# Antibody changes at the helix-and-loop face of a sigma factor-like protein

The surface covered by this antibody Fv is a group of helices and a short acidic loop, with exposed hydrophobic side chains on either side of the loop. It belongs to a sigma factor-like helix-turn-helix DNA-binding protein from Metamycoplasmataceae. All structures here are computed, and every effect on binding is a prediction drawn from them, not a measurement.

Target sequence: MKNKNTSLELREEYIKVFQKYSHVLTQNQYQIFHLYYIEDLSLSEIANILATTRANVHDTLTKARNNLKPFLFIE

Starting design: VH: QVQLVESGGGVVQPGGSLRLSCAASGFTFNWNGMHWVRQVPGKGLEWVAIIFAVNDIIYYADSVQGRFTISRDNSKKTLFLRMNSLRAEDTAVYYCAKRGTSRSHIDYWGQGTLVTVSS VL: DIQMTQSPSTLSASVGDRVTITCRASQGNSSSLAWYQQKPGKAPKLLIYKASNLQSGVPSRFSGSGSGTEFTLTITSLQPEDFATYYCQQHSYIATFGQGTKVEIK

Numbering runs sequentially along each chain and follows no antibody scheme. At the start, heavy-chain CDR-H1 reaches target F18, Q19, H34, I38 and E39, while CDR-H2 spreads from target Q31 to I49. CDR-H3 meets target R11, I38 and E39, and the light chain covers target D40, E45 and I49.

## 1. Heavy-chain positions 32 and 54

This mutant combines N to Y at heavy-chain position 32 with V to I at position 54, and is predicted to be strongly affinity-reducing. Heavy-chain N32 only grazes target E39, while heavy-chain V54 rests against target H34 and L35. The mutant cannot be placed reliably on the target. Both side chains grow, so crowding is plausible, but either could be responsible.

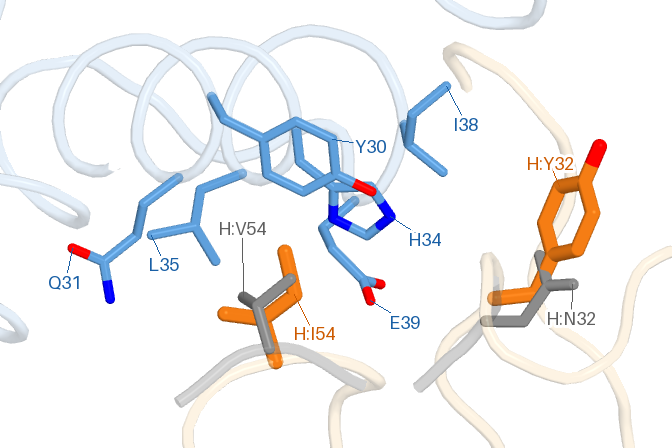
Heavy-chain N to Y at 32 and V to I at 54 beside target H34, L35 and E39, with old side chains gray, new ones orange and target residues blue. The close-ups each come from a single predicted structure, whose polar contacts are dashed; the text follows the consensus of the predictions, so the two can differ.

## 2. Heavy-chain positions 99 and 102

If R to Y at heavy-chain position 99 and S to L at position 102 are tested together, they should come out far behind the best design so far. Heavy-chain R99 forms a salt bridge with target E39 and hydrogen-bonds to its backbone. Heavy-chain S102 hydrogen-bonds to target R11 and, backbone to backbone, to I38. No dependable binding mode emerges for the mutant. Tyrosine cannot supply arginine's charge, which may leave target E39 without a counterion.

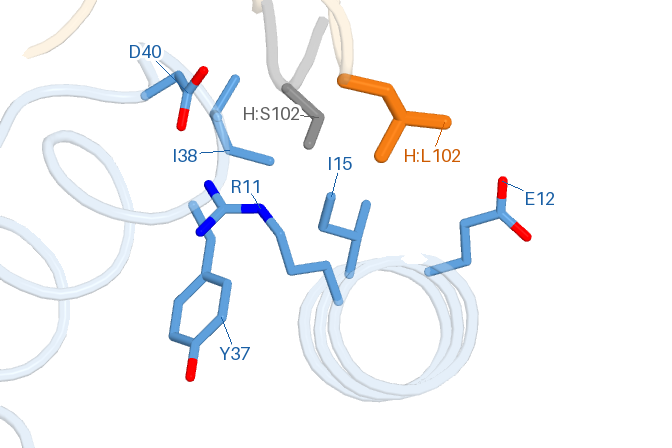
S to L at heavy-chain position 102, with target R11, I15 and I38.

## 3. Heavy-chain positions 33 and 104

In silico, G to L at heavy-chain position 33 with S to D at position 104 should sharply lower affinity. Heavy-chain G33 hydrogen-bonds through its backbone to target E39, and heavy-chain S104 sits at the edge of target E39 and D40. The mutant's placement is uncertain. Leucine may obstruct the close backbone approach, and aspartate may be repelled by the acidic loop.

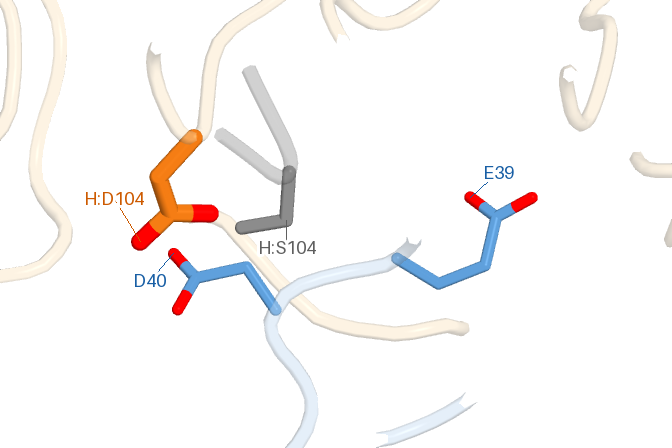
S to D at heavy-chain position 104, laid onto the earlier design's pose near target E39 and D40.

## 4. Heavy-chain position 99 and light-chain position 31

One would expect the mutant with R to K at heavy-chain position 99 and S to G at light-chain position 31 to bind much more weakly than the best design so far. Lysine keeps both the salt bridge and the hydrogen bond to target E39, and light-chain position 31 has no lasting contact in either form. Elsewhere, heavy-chain V54 trades target L35 for Q31, and heavy-chain S102 lets go of target R11. These shifts do not readily explain so large a drop. Arginine's broad, flat guanidinium group may fit better than lysine's amine, though the light-chain change could also matter.

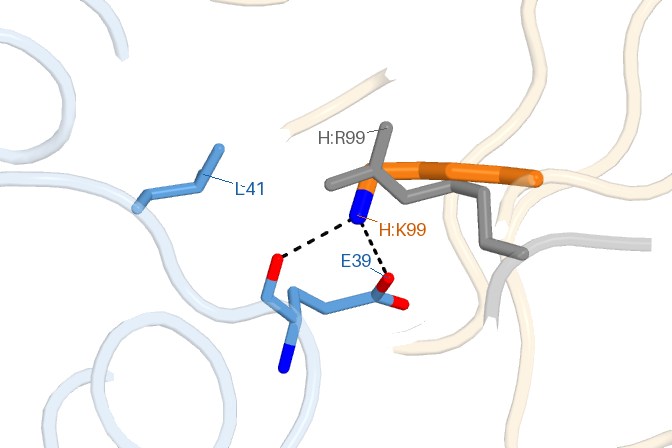
R to K at heavy-chain position 99, with target E39 and L41.

## 5. Heavy-chain positions 52 and 102

The mutant carrying F to W at heavy-chain position 52 and S to Q at position 102 should bind far less avidly than the best design so far. Heavy-chain F52 lies against target E39 and L41, and heavy-chain S102 links to target R11 and I38. With both enlarged, the prediction settles on no trustworthy complex. The indole ring may be too wide for the space, or glutamine may disturb the CDR-H3 backbone.

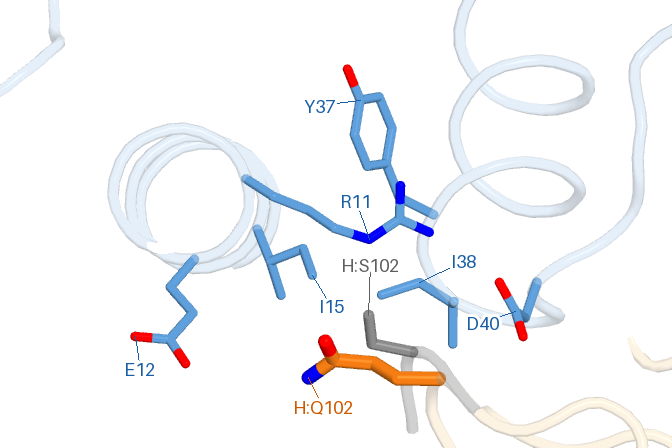
S to Q at heavy-chain position 102, with target R11, Y37 and I38.

## 6. Heavy-chain position 59 and light-chain position 50

Y to R at heavy-chain position 59, paired with K to E at light-chain position 50, is classed by prediction as strongly affinity-reducing. Heavy-chain Y59 covers target I49, and light-chain K50 makes a salt bridge with target D40. The mutant has no well-defined position on the target. Glutamate would face a like charge and arginine would bring charge to a hydrophobic patch, so both are suspect.

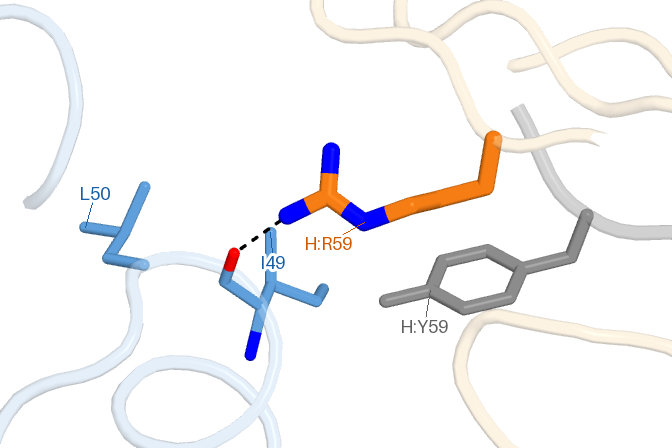
Y to R at heavy-chain position 59, with target I49 and L50.

## 7. Heavy-chain position 104 and light-chain position 50

Tested together, S to Y at heavy-chain position 104 and K to R at light-chain position 50 should fall far behind the best design so far. Heavy-chain S104 skims target E39 and D40, and light-chain K50 pairs with that same aspartate. Again the complex is too uncertain to yield contacts. Arginine preserves the charge, so the trouble may be its shape, or an uncharged aromatic ring that suits the acidic loop poorly.

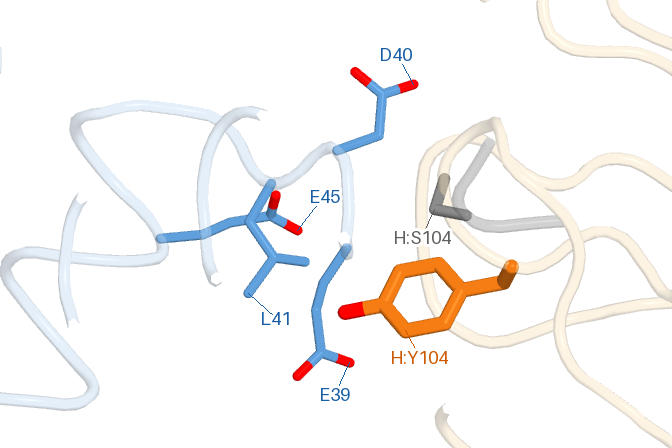
S to Y at heavy-chain position 104, with target E39, D40, L41 and E45.

## 8. Heavy-chain position 102 and light-chain position 31

In silico, S to L at heavy-chain position 102 with S to A at light-chain position 31 should lower affinity. Leucine keeps the backbone hydrogen bond to target I38, gives up the bond to R11 and leans on I15 and I38. Heavy-chain T101 meanwhile loses its hold on target I38, so leucine may be displacing a neighbor. Light-chain position 31 still has no regular partner. Since this leucine allows a defined complex, the tyrosine at heavy-chain position 99 probably contributes to the larger loss in mutant 2.

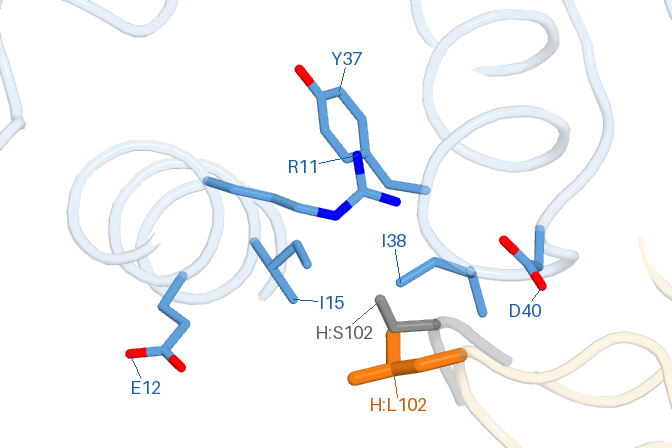
S to L at heavy-chain position 102, with target R11, I15 and I38.

## 9. Heavy-chain positions 55 and 102

With N to R at heavy-chain position 55 and S to G at position 102, one would expect tighter binding than from the best design so far. Arginine stays against target Q31 without asparagine's hydrogen bond, and heavy-chain V54 now reaches Q31 too. Glycine drops the bond to target R11 but retains the backbone bond to I38. The R11 contact therefore appears dispensable, and glycine may let the loop settle more easily, although the gain cannot be assigned to either change. Both are carried forward.

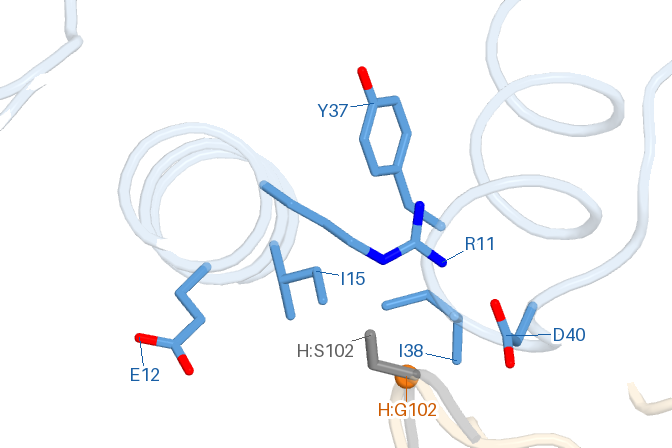
S to G at heavy-chain position 102, with target R11, Y37 and I38.

## 10. Heavy-chain positions 32 and 101

The mutant with N to H at heavy-chain position 32 and T to L at position 101 should bind about as well as the best design so far. Histidine brushes target E39 as asparagine does, and leucine takes over threonine's contact with target I38. The extra bulk finds no new partner, which fits the level result. Neither change is kept.

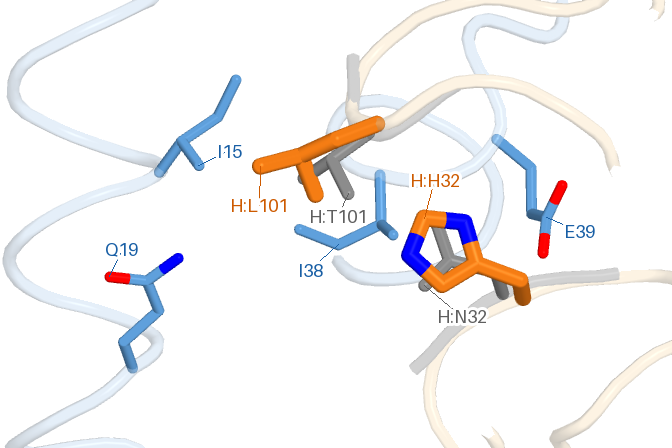
Heavy-chain N to H at 32 and T to L at 101, with target I15, Q19, I38 and E39.

## 11. Heavy-chain positions 33 and 55

G to Y at heavy-chain position 33 plus R to H at position 55 falls in the strongly affinity-reducing class, by prediction. The changes replace the glycine whose backbone binds target E39 and the arginine lying along target Q31, and no credible docking results. As in mutant 3, a large side chain at heavy-chain position 33 accompanies loss of the complex. That suggests little room there, though each case includes a second change.

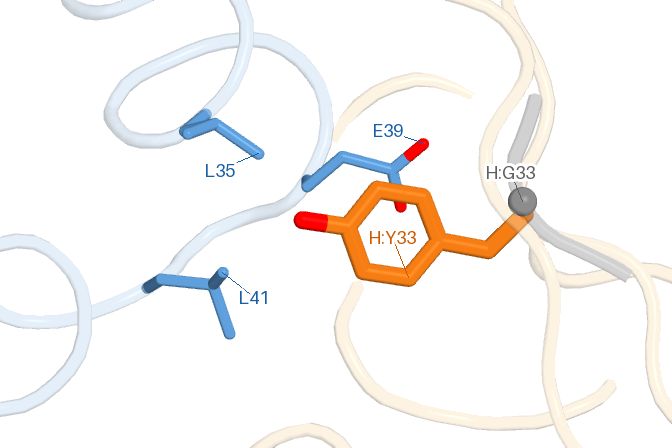
G to Y at heavy-chain position 33, laid onto the earlier design's pose near target L35, E39 and L41.

## 12. Heavy-chain positions 31 and 104

If W to I at heavy-chain position 31 and S to R at position 104 are tested, the pair should come out ahead of the best design so far. Tryptophan touches target F18, Q19, H34 and I38, whereas isoleucine keeps only Q19 and the backbone hydrogen bond to H34. Arginine turns serine's glancing contact into salt bridges with target D40 and E45, also lying against D40 and hydrogen-bonding to its backbone. Light-chain S92 loses its bond to target E45.

A long, positive side chain complements this acidic patch in a way aspartate and tyrosine cannot. It is the likelier source of the gain, though it is not tested alone. Both changes are carried forward.

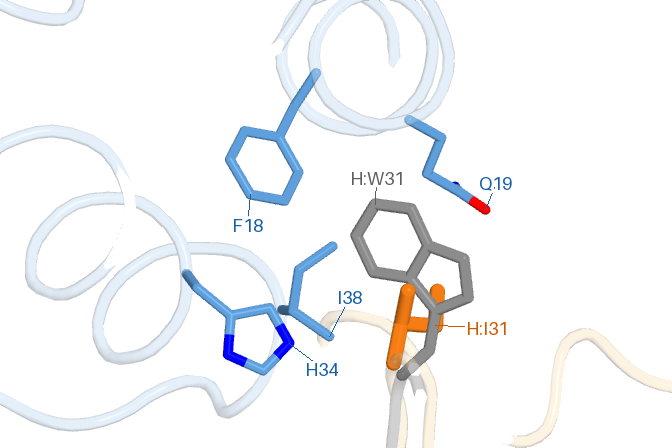
W to I at heavy-chain position 31, with target F18, Q19, H34 and I38.

## 13. Heavy-chain positions 31 and 57

In silico, I to P at heavy-chain position 31 with I to L at position 57 should reduce affinity relative to the best design so far. Proline loses target Q19 and the backbone bond to H34, leaving only faint contact with H34 and I38. Leucine at 57 keeps target I49 and adds L35, while light-chain Y93 slips off target E45. Proline lacks an amide hydrogen and restricts the backbone, so the missing bond is a plausible cause.

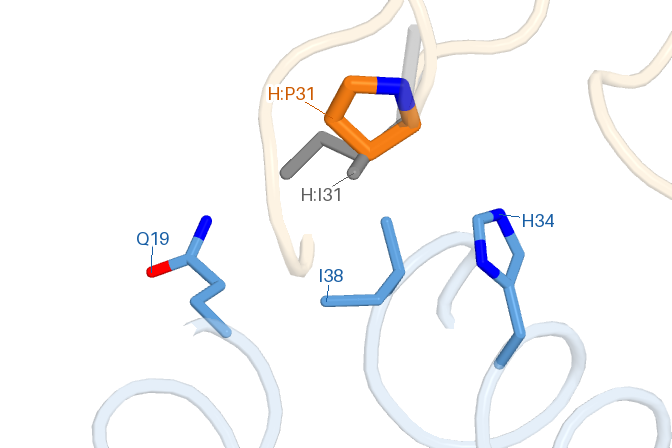
I to P at heavy-chain position 31, with target Q19, H34 and I38.

## 14. Heavy-chain positions 52 and 59

One would expect F to I at heavy-chain position 52 with Y to L at position 59 to give weaker binding than the best design so far. Isoleucine stays against target E39 but exchanges L41 for L35, and light-chain Y93 picks up target L41. Leucine at 59 loses tyrosine's already marginal contact with target I49. The aromatic rings may fill this hydrophobic stretch better than branched side chains do.

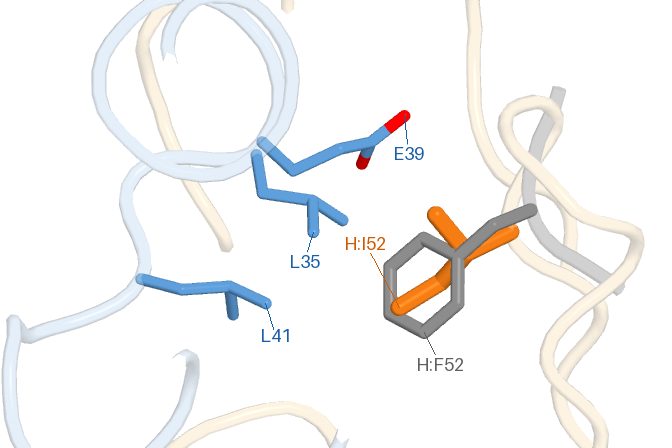
F to I at heavy-chain position 52, with target L35, E39 and L41.

## 15. Heavy-chain positions 31 and 54

The mutant with I to L at heavy-chain position 31 and V to A at position 54 should roughly match the best design so far in affinity. Leucine preserves the target Q19 contact and the backbone bond to H34, and adds I38. Alanine gives up valine's contact with target H34 and scarcely reaches Q31. A small gain and a small loss may cancel, or both changes may matter little. Neither is kept.

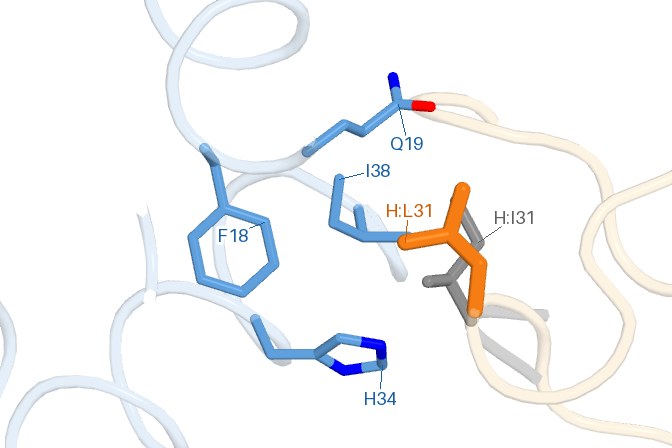
I to L at heavy-chain position 31, with target Q19, H34 and I38.

## 16. Heavy-chain positions 55 and 103

The predicted class for R to G at heavy-chain position 55 with R to P at position 103 is strongly affinity-reducing. Glycine all but abandons target Q31. Proline, like the arginine it replaces, only skirts target I38 and D40, and light-chain Y93 loses a hydrogen bond to target N48. The drop exceeds what these contacts suggest. Removing positive charge near an acidic surface may contribute, as may proline's constraint on CDR-H3.

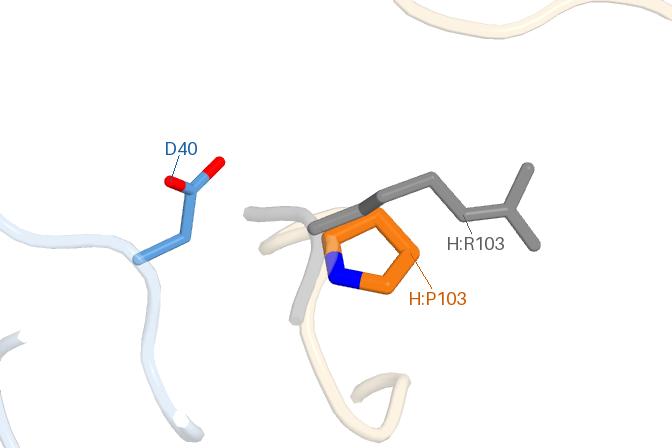
R to P at heavy-chain position 103, with target D40.

## 17. Light-chain positions 91 and 95

If H to G at light-chain position 91 and A to T at position 95 are tested together, they should come out ahead of the best design so far. Neither position contacts the target consistently, before or after. However, light-chain S92 regains its hydrogen bond to target E45, which suggests an indirect effect on the shape of CDR-L3. Both changes are carried forward.

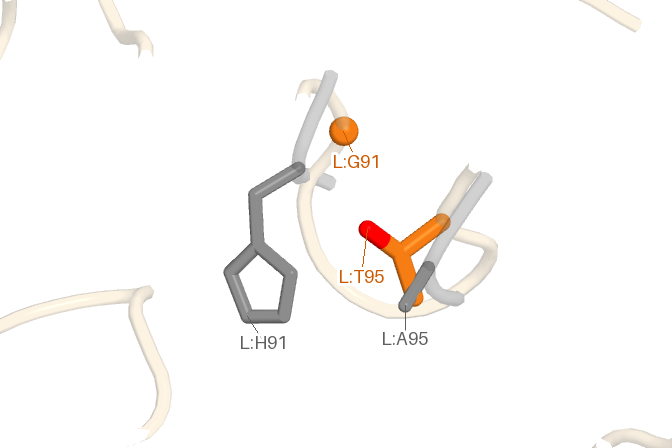
Light-chain H to G at 91 and A to T at 95, with no target residue close enough to be drawn.

## The best design and what the target wants

Mutant 17 is the best overall, with a confidently modeled interface and predicted binding far better than at the start. It carries heavy-chain I31, R55, G102 and R104, and light-chain G91 and T95. In its modeled complex, heavy-chain I31 also touches target I38, and heavy-chain R55 hydrogen-bonds to target Q31.

Final design: VH: QVQLVESGGGVVQPGGSLRLSCAASGFTFNINGMHWVRQVPGKGLEWVAIIFAVRDIIYYADSVQGRFTISRDNSKKTLFLRMNSLRAEDTAVYYCAKRGTGRRHIDYWGQGTLVTVSS VL: DIQMTQSPSTLSASVGDRVTITCRASQGNSSSLAWYQQKPGKAPKLLIYKASNLQSGVPSRFSGSGSGTEFTLTITSLQPEDFATYYCQQGSYITTFGQGTKVEIK

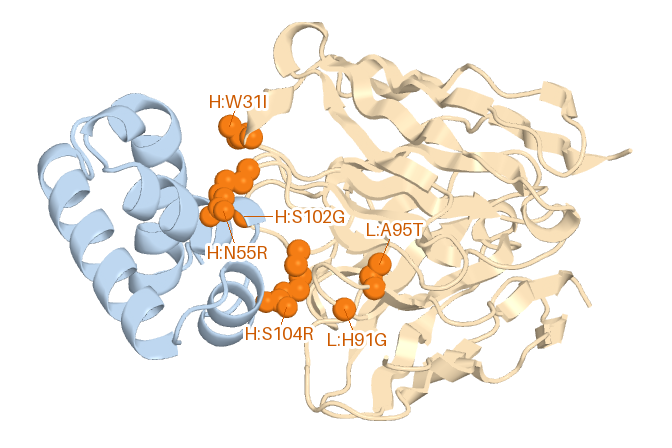
The whole final complex, with the target pale blue, the binder pale orange and side chains that differ from the start as orange spheres.

Because the changes come in pairs, preferences at single positions remain inferences. The predictions favor positive charge around the target's acidic residues: heavy-chain R99 at E39, heavy-chain R104 at D40 and E45, and light-chain K50 at D40. They also favor close backbone contacts, with glycine at heavy-chain positions 33 and 102 meeting target E39 and I38, and isoleucine or leucine at heavy-chain position 31 preserving the bond to target H34.

Around that core, the favored arrangement has heavy-chain F52 against target L41, heavy-chain R55 along target Q31, and heavy-chain I57 and Y59 with light-chain Y93 over target I49. Light-chain S92 supplies a further hydrogen bond to target E45.

The predictions argue against acidic side chains facing the loop, bulk at heavy-chain positions 33 and 102, and proline at heavy-chain positions 31 and 103. Even exchanges between lysine and arginine at the existing salt bridges deserve caution, since both appear in mutants predicted to bind much more weakly.